Engineer: The target is a topoisomerase DNA-binding C4 zinc finger domain-containing protein from Eubacteriales: MNEFIREGWQDCDNCGKEYLVRKVKYPITDSAHTINCPYCYAIVGKVPKGTDDYDLLTKEEMLRRQEDYNSRPECPECGKKMVIREGYSKFWGCSNFPTCNGSRKIQE

The starting nanobody, numbered sequentially along its chain, is: QVQLVESGGGLVQAGGSLRLSCAASGSTFYLIFMGWYRQAPGKQRELVAVIKRSGRTNYADSVEGRSTISSDNAKNTVYLQLSSLKPEDTAVYYCNAIEPEFGNPYDYIHYWGQGTQVTVSS

The predicted pose of the binder on its target:
């Protein structure tokens, strides 16, 4: 019987530091495995066989991710954040591609 | 942002081997999965292999036993070793990296390289 993994901020039982758990999708079925504290690497949960997995973040990692996300341009078509894509040359493409085809030139 | 550059493709005889490389640059800290996909002419792009930040790997059935994905974290580089190559392995091979979207963990951002051609002659 696999232990239920709770999303959100939690304290590590081994080192006492607070980390964030986020559920993510894996592109293929993986076997059951463990997840570890991002600070001390102690086992903090078990993931059952399937396509669900988890991203475990320190506070510093979360702040860095928030800053990077906030620095990205918004899609002119739908308002979602954009990512670098490459066609004939590099450009900003909508993160909701192909549902949204918004694009921007990379400003040098 | 993350940029991916593949290398190592080429023309090879059936039964031969190739090692593909994918160098990642930019904000690679947030990547949770990297992997390889391939697309033959007239076919859909298909998963070949994937590696997690933890080092866990998974392979598509079509290449299991004939491929090995690995990473060199010091160089932010992921490798795909292909062996016992067959003409049906001919395709453009694309490096892929996945970043979870900040506000919605069920959505994620794909980064793709330009692709590298692998051609296996009989």
């Amino acid at each position: 019987m696999n232990e239920f993994i709770r999303e959100g901020w939690q304290d590590c039982d081994n080192c006492g530091k607070e980390y964030l758990v986020r559920k993510v999708k894996y592109p293929i079925t993986d076997s059951a495995h463990t997840i570890n504290c991002p600070y001390c690497y102690a086992i903090v949960g078990k993931v059952p066989k399937g396509t669900d997995d988890y991203d475990l973040l320190t506070k510093e990692e979360m702040l860095r991710r928030q800053e990077d996300y906030n620095s990205r341009p918004e899609c002119p078509e739908c308002g979602k954040k954009m990512v670098i894509r490459e066609g004939y040359s590099k450009f900003w493409g909508c993160s909701n591609f192909p549902t949204c085809n918004g694009s921007r030139k990379i400003q040098e | 942002q993350v940029q991916l550059v593949e290398s190592g493709g080429g023309l090879v005889q059936a039964g031969g081997s190739l090692r593909l490389s994918c160098a990642a640059s930019g904000s690679t800290f947030y990547l949770i999965f990297m992997g390889w996909y391939r697309q033959a002419p007239g076919k859909q792009r298909e998963l070949v292999a994937v590696i997690k930040r933890s080092g866990r790997t998974n392979y598509a059935d079509s290449v299991e036993g004939r491929s090995t994905i690995s990473s060199d974290n010091a160089k932010n580089t992921v490798y795909l070793q292909l062996s016992s190559l067959k003409p049906e392995d001919t395709a453009v091979y694309y490096c892929n990296a996945i970043e979870p979207e900040f506000g919605n963990p069920y959505d994620y951002i794909h980064y793709w390289g330009q692709g590298t051609q692998v051609t296996v002659s009989s």

Analyst: All structures and binding effects here are inferred by computation rather than observed.

Engineer: The first replacement is N58D, in CDR2. The binder's Asn58 hydrogen-bonds to target Tyr26 and Asp30 and rests against Ile28. What's the binding verdict?

Analyst: Unfavorable: predicted binding is weaker, so the starting design remains the running best. Asp58 loses the hydrogen bonds and only grazes target Ile28 and Thr29. Aspartate lacks the amide's hydrogen-bond donor, and its charge probably suits the neighboring Asp30 poorly.

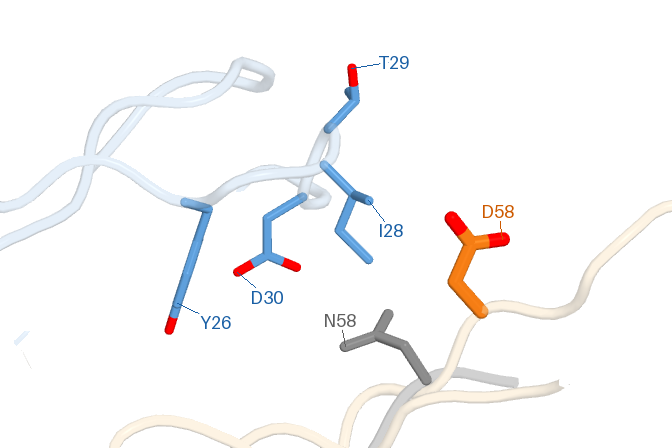
N58D beside target Tyr26, Ile28 and Asp30, with the old side chain gray, the new one orange and target residues blue. These views use one predicted model apiece and draw its polar contacts as dashes; the text goes by what most predictions agree on, which may be fewer bonds.

Engineer: In CDR3, Phe102 lies against target Met62, Gln66 and Tyr69. Does the F102P variant bind less well than the running best?

Analyst: Yes, far less well in the prediction, and it is dropped. The variant has no reliable modelled placement, so its contacts are unknown. Proline may both remove a broad contact with the target helix and constrain the loop.

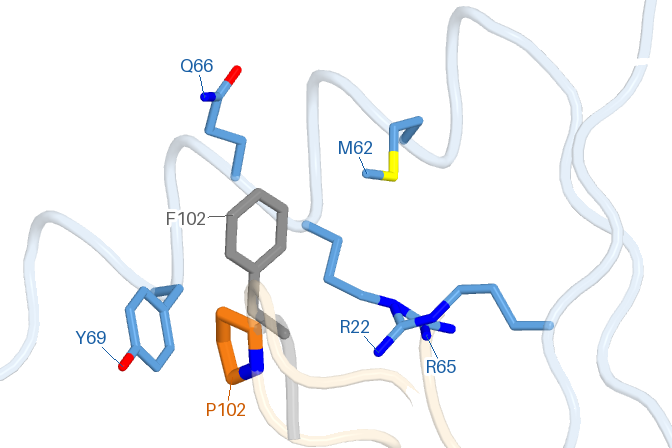
F102P laid onto the earlier design's pose, near target Met62, Gln66 and Tyr69.

Engineer: Tyr106, also in CDR3, touches target Lys23. Does Y106G push affinity up or down?

Analyst: Up, by prediction, making this the running best. Gly106 keeps no consistent contact with the target, so contacts don't explain the gain. Glycine might let the loop settle more comfortably.

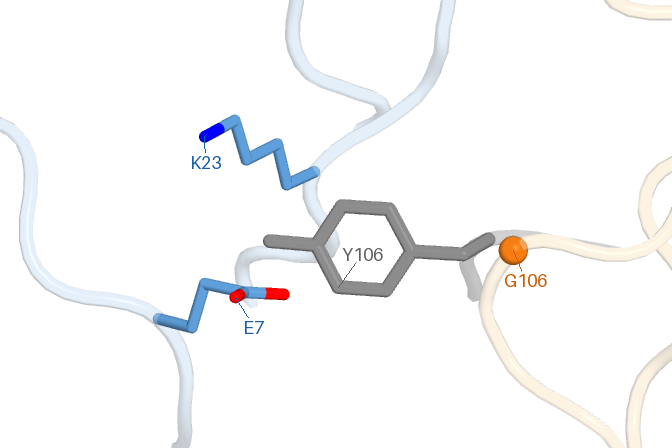
Y106G with target Glu7 and Lys23.

Engineer: With Gly106 carried forward, binder Asn58 still bonds to target Tyr26 and Asp30. What's the verdict on N58E?

Analyst: Much weaker predicted binding, so asparagine stays. Glu58 reaches target Ile28 but loses the hydrogen bonds and places a negative charge near Asp30. The missing bonds and the repulsion probably both contribute.

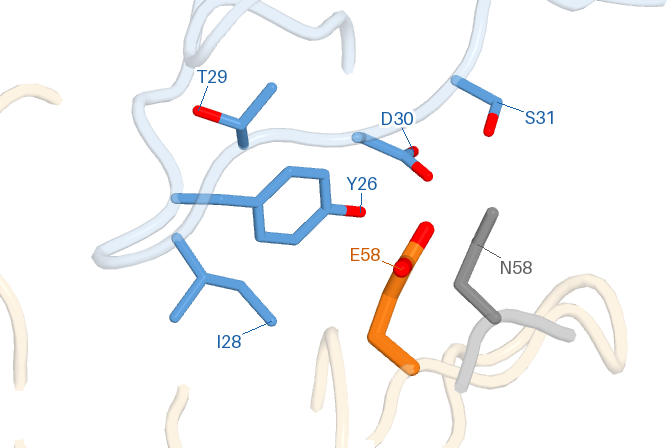
N58E among target Tyr26, Ile28 and Asp30.

Engineer: Phe29 in CDR1 leans on target Glu61, Arg64 and Arg65. Does F29D bind less well than the running best?

Analyst: No, it is predicted to bind about as well, though it isn't adopted. Asp29 merely brushes target Arg64. Losing that packing at so little cost suggests the ring is not a major anchor.

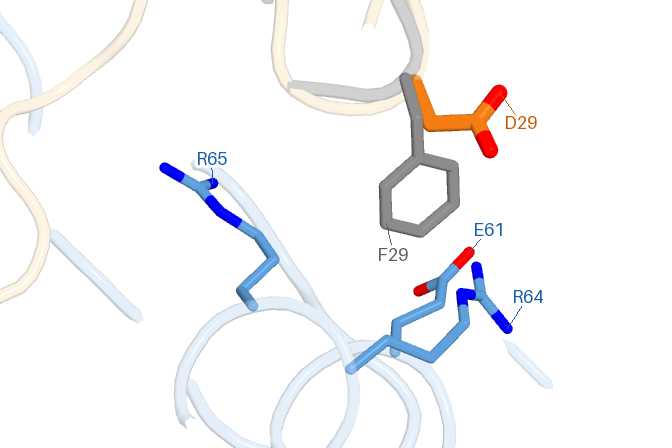
F29D beside target Glu61, Arg64 and Arg65.

Engineer: Phe33 in CDR1 contacts target Val24, Tyr26 and Pro27. Which way does F33Y move affinity?

Analyst: Predicted affinity rises, and Tyr33 joins Gly106 in the running best. The ring stays against target Tyr26 and Pro27, gives up Val24, and now touches and hydrogen-bonds to Asp53. The hydroxyl likely supplies a donor for that carboxylate while the aromatic packing survives. Elsewhere, binder Glu101 gains a hydrogen bond to target Tyr69.

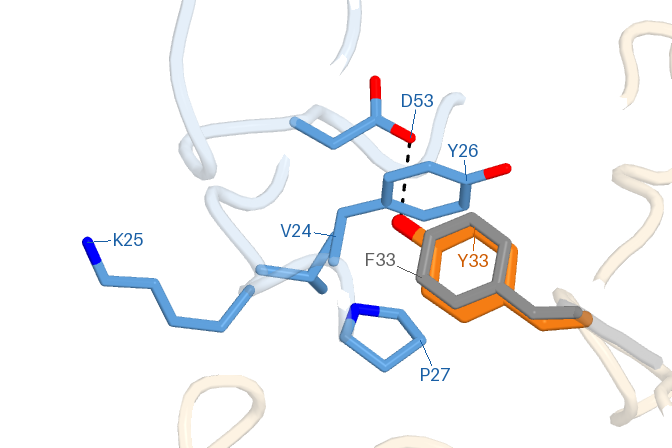
F33Y with target Val24, Tyr26, Pro27 and Asp53.

Engineer: Y33L replaces that tyrosine, with its packing and its bond to target Asp53. What's the binding verdict?

Analyst: Strongly unfavorable in the prediction, so Tyr33 stays. Leu33 still meets target Tyr26 and Pro27 but no longer reaches Asp53, and binder Lys52 loses its bond to target His33. Hydrophobicity alone seems a poor substitute for a flat ring bearing a hydroxyl.

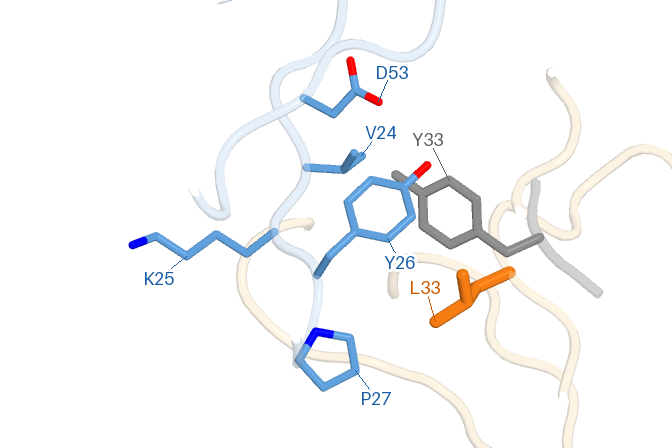
Y33L against target Tyr26, Pro27 and Asp53.

Engineer: Y33Q puts an amide where binder Tyr33 meets target Tyr26, Pro27 and Asp53. Does it bind less well?

Analyst: Yes, computed binding is far weaker, and it is discarded. Gln33 only skims target Pro27, and the binder shifts position. Together with the leucine result, this suggests that the aromatic ring seats this part of the interface, which a flexible donor cannot do.

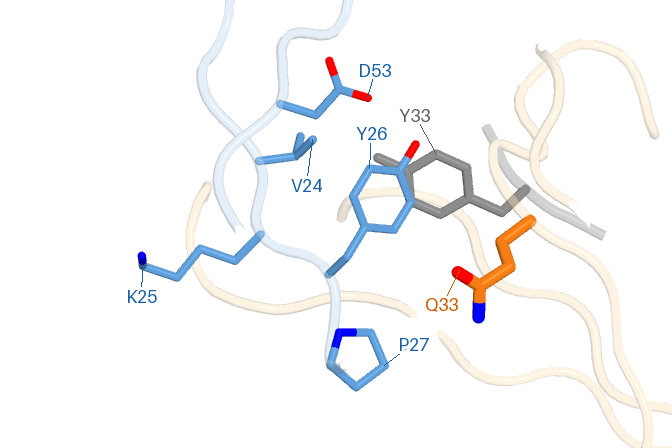
Y33Q near target Tyr26, Pro27 and Asp53.

Engineer: Lys52 in CDR2 forms salt bridges with target Asp30 and Asp53, hydrogen-bonds to His33 and lies along Tyr26. Does K52G send affinity up or down?

Analyst: Sharply down, as modelled, so Lys52 is retained. Gly52 has no lasting target contact, and binder Val50 also loses target Tyr26. Lysine probably fits because its charged tip links the acidic residues while its hydrocarbon stem covers the ring.

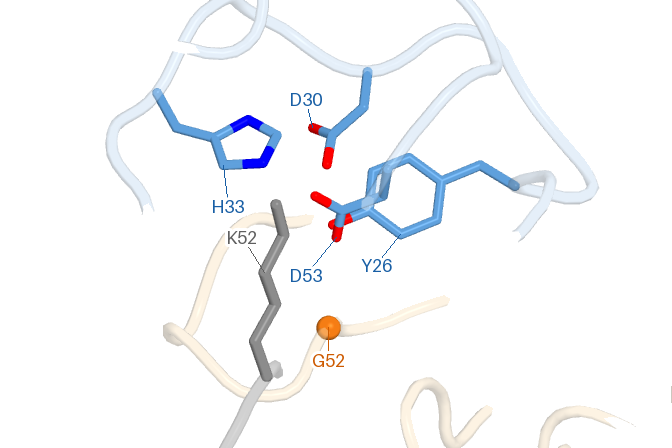
K52G with target Tyr26, Asp30, His33 and Asp53.

Engineer: This round repeats N58D, now alongside Tyr33 and Gly106. Binder Asn58 still bonds to target Tyr26 and Asp30. What's the verdict?

Analyst: Far weaker predicted binding, leaving the running best unchanged. No dependable bound arrangement emerges, so there are no new contacts to interpret. The result fits the earlier inference that an acid cannot stand in for this amide.

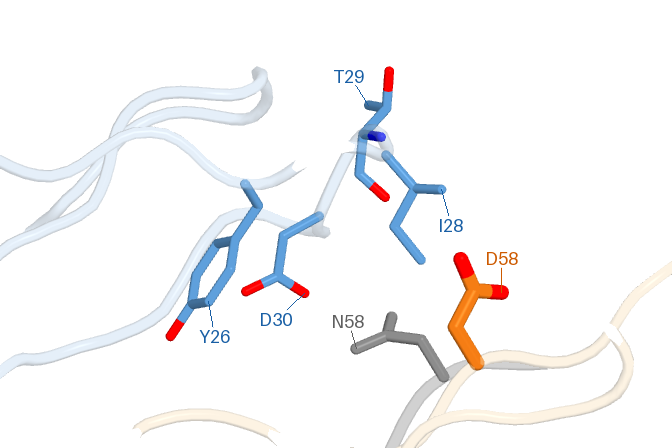
N58D in the Tyr33 and Gly106 background, near target Tyr26, Ile28 and Asp30.

Engineer: Glu99 in CDR3 makes a salt bridge with target Arg72 but sits near the like-charged Asp68. Does E99L bind less well than the running best?

Analyst: No, about equally well by prediction, and Glu99 stays. Leu99 makes only glancing contact with target Arg65, while binder Glu101 takes over the bridge to Arg72. That handover, along with relief of the repulsion, may offset what is lost.

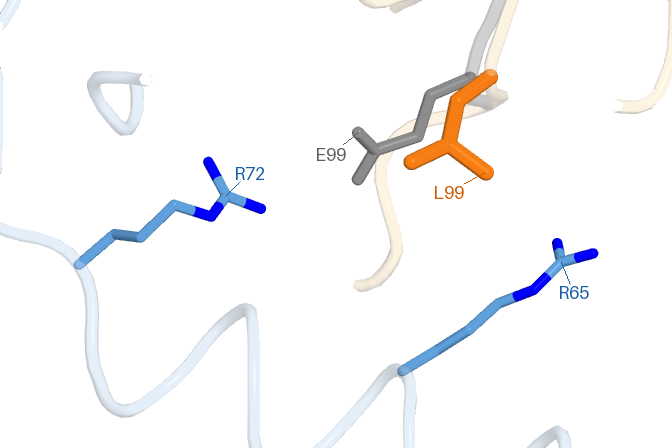
E99L beside target Arg65 and Arg72.

Engineer: Ile32 in CDR1 sits against target Val24 and Asp55. Does I32N raise or lower affinity?

Analyst: It lowers predicted affinity and isn't kept. Asn32 touches the same residues, but hydrogen bonds disappear between binder Tyr33 and target Asp53, and between binder Lys52 and target His33. A polar amide may suit the valine surface poorly and unsettle its neighbors.

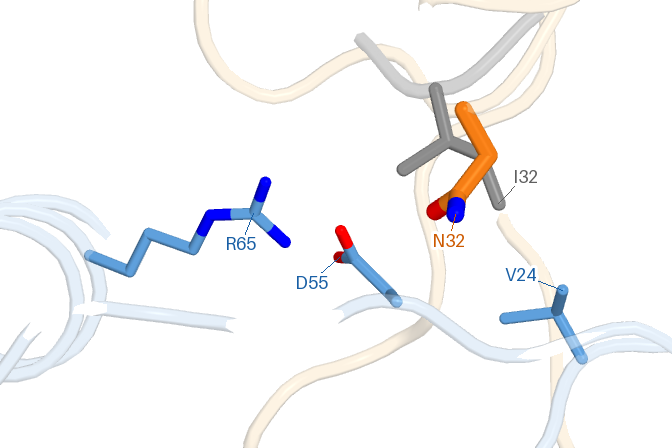
I32N with target Val24, Asp55 and Arg65.

Engineer: N58W puts a large ring where binder Asn58 bonds to target Tyr26 and Asp30 and touches Ile28. What's the binding verdict?

Analyst: Unfavorable: modelled binding weakens, so Asn58 remains. Trp58 keeps only the Ile28 contact, and binder Tyr33 and Lys52 lose hydrogen bonds too. Since a neutral replacement also suffers, the common problem is probably loss of asparagine's compact hydrogen-bonding fit, beyond any charge effect.

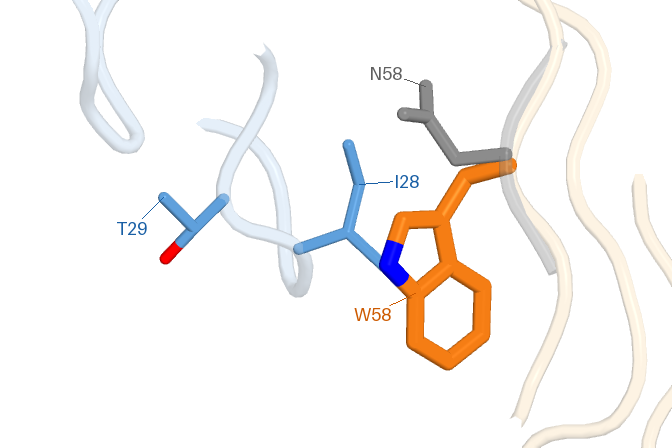
N58W near target Ile28 and Thr29, with the old binder laid onto the new pose.

Engineer: Tyr108 in CDR3 rests on target Lys25 and hydrogen-bonds to the backbone of Lys25 and Tyr26. Does Y108Q bind less well?

Analyst: No, it is predicted to bind better and becomes the running best. Gln108 keeps the packing and backbone bond at target Lys25, without the Tyr26 bond. Binder Phe29 gains target Asp68, while binder Gln1 loses contacts. These changes don't clearly explain the gain, though a slimmer donor seems sufficient here.

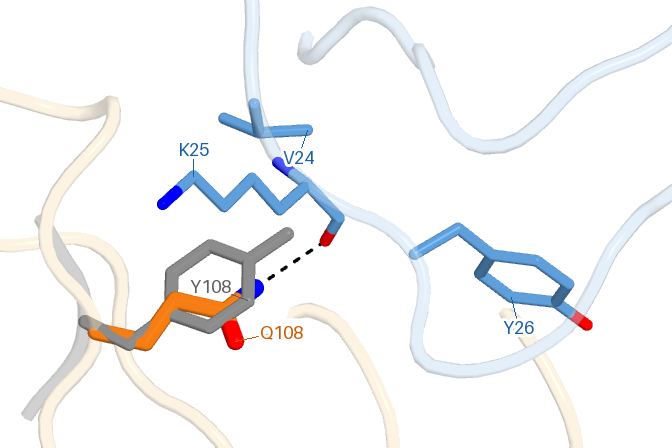
Y108Q alongside target Val24, Lys25 and Tyr26.

Engineer: With Gln108 included, binder Phe102 contacts target Arg65, Gln66 and Tyr69, and its backbone bonds to Arg22. Does F102T push affinity up or down?

Analyst: Down, in the prediction, so Phe102 stays. Thr102 preserves the backbone bond and still meets target Gln66 and Tyr69, but loses Arg65. As with proline, a small side chain probably covers this helix less well than the phenyl ring.

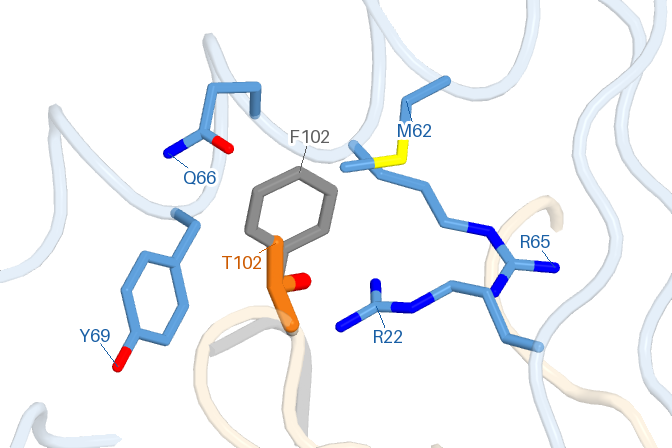
F102T with target Arg22, Arg65, Gln66 and Tyr69.

Engineer: Next door in CDR3, Glu101 touches and hydrogen-bonds to target Tyr69. What's the verdict on E101G?

Analyst: Weaker computed binding, and it is set aside. Gly101 loses Tyr69 and bonds through its backbone to target Arg22, which binder Phe102 and Pro105 no longer engage. The glutamate may help hold the loop in position against the helix.

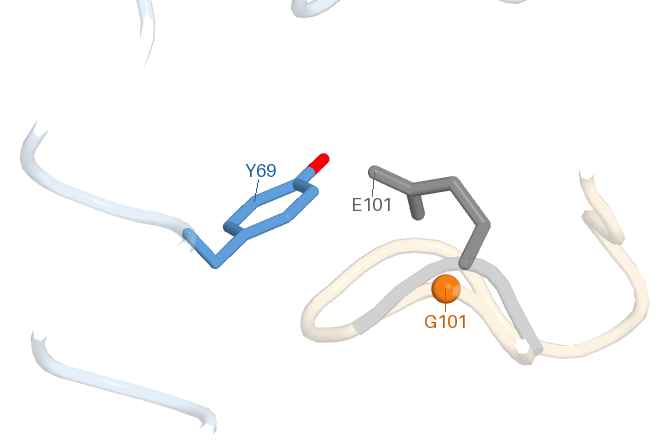
E101G beside target Tyr69.

Engineer: Pro100 in CDR3 nestles against target Val24. Does P100E bind less well than the running best?

Analyst: Yes, it is expected to bind less well, so proline remains. Glu100 only brushes target Arg22, Lys23 and Val24, and binder Tyr33 loses its hold on target Asp53. Proline likely provides both a nonpolar contact and a useful backbone shape.

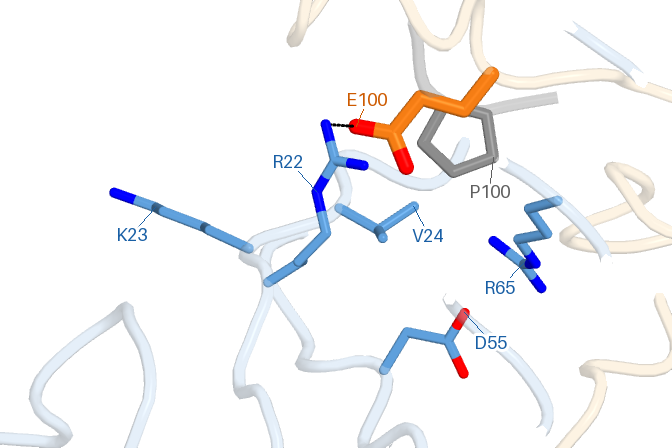
P100E near target Arg22, Lys23 and Val24.

Engineer: Binder Ile32 now touches just target Val24. Which way does I32V move affinity?

Analyst: Neither way, it seems, from the prediction, and Ile32 is kept. Val32 contacts target Asp55 instead. Set beside the asparagine result, this suggests that a branched nonpolar side chain matters more than its exact length.

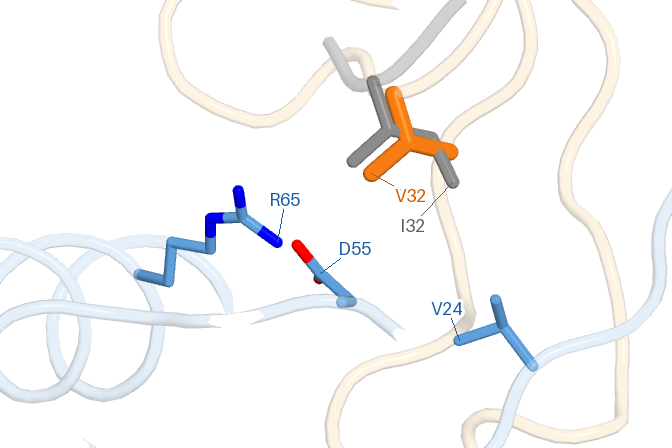
I32V with target Val24, Asp55 and Arg65.

Engineer: Which design is best overall?

Analyst: The one carrying F33Y+Y106G+Y108Q. It is predicted to bind far better than the start, with a confidently modelled interface. Its sequence is: QVQLVESGGGLVQAGGSLRLSCAASGSTFYLIYMGWYRQAPGKQRELVAVIKRSGRTNYADSVEGRSTISSDNAKNTVYLQLSSLKPEDTAVYYCNAIEPEFGNPGDQIHYWGQGTQVTVSS

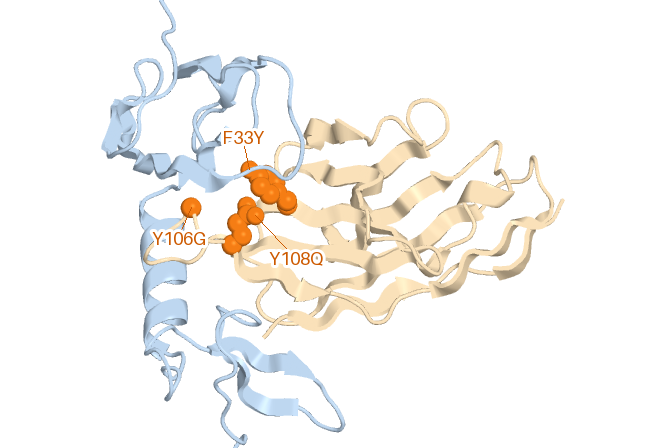
The whole final complex, with the target pale blue, the binder pale orange and the side chains changed by F33Y+Y106G+Y108Q as orange spheres.

Engineer: What does this target want from a binder?

Analyst: The predictions favor a close fit around target Tyr26, Pro27, Asp30 and Asp53. On the binder, that means an aromatic ring at 33, preferably tyrosine, lysine at 52 to bridge the aspartates, and asparagine at 58 for its hydrogen bonds. Position 32 suits isoleucine or valine.

In CDR3, they favor Pro100 against target Val24, with Glu101 and Phe102 engaging the target helix around Tyr69. Glycine at 106 and glutamine at 108 are preferred to tyrosine, so more bulk is not always useful. Binder positions 29 and 99 each tolerate the one replacement tried.

The predictions argue against acids or tryptophan at 58, losing the ring at 33 or 102, stripping the side chain from 52 or 101, and putting asparagine at 32 or glutamate at 100.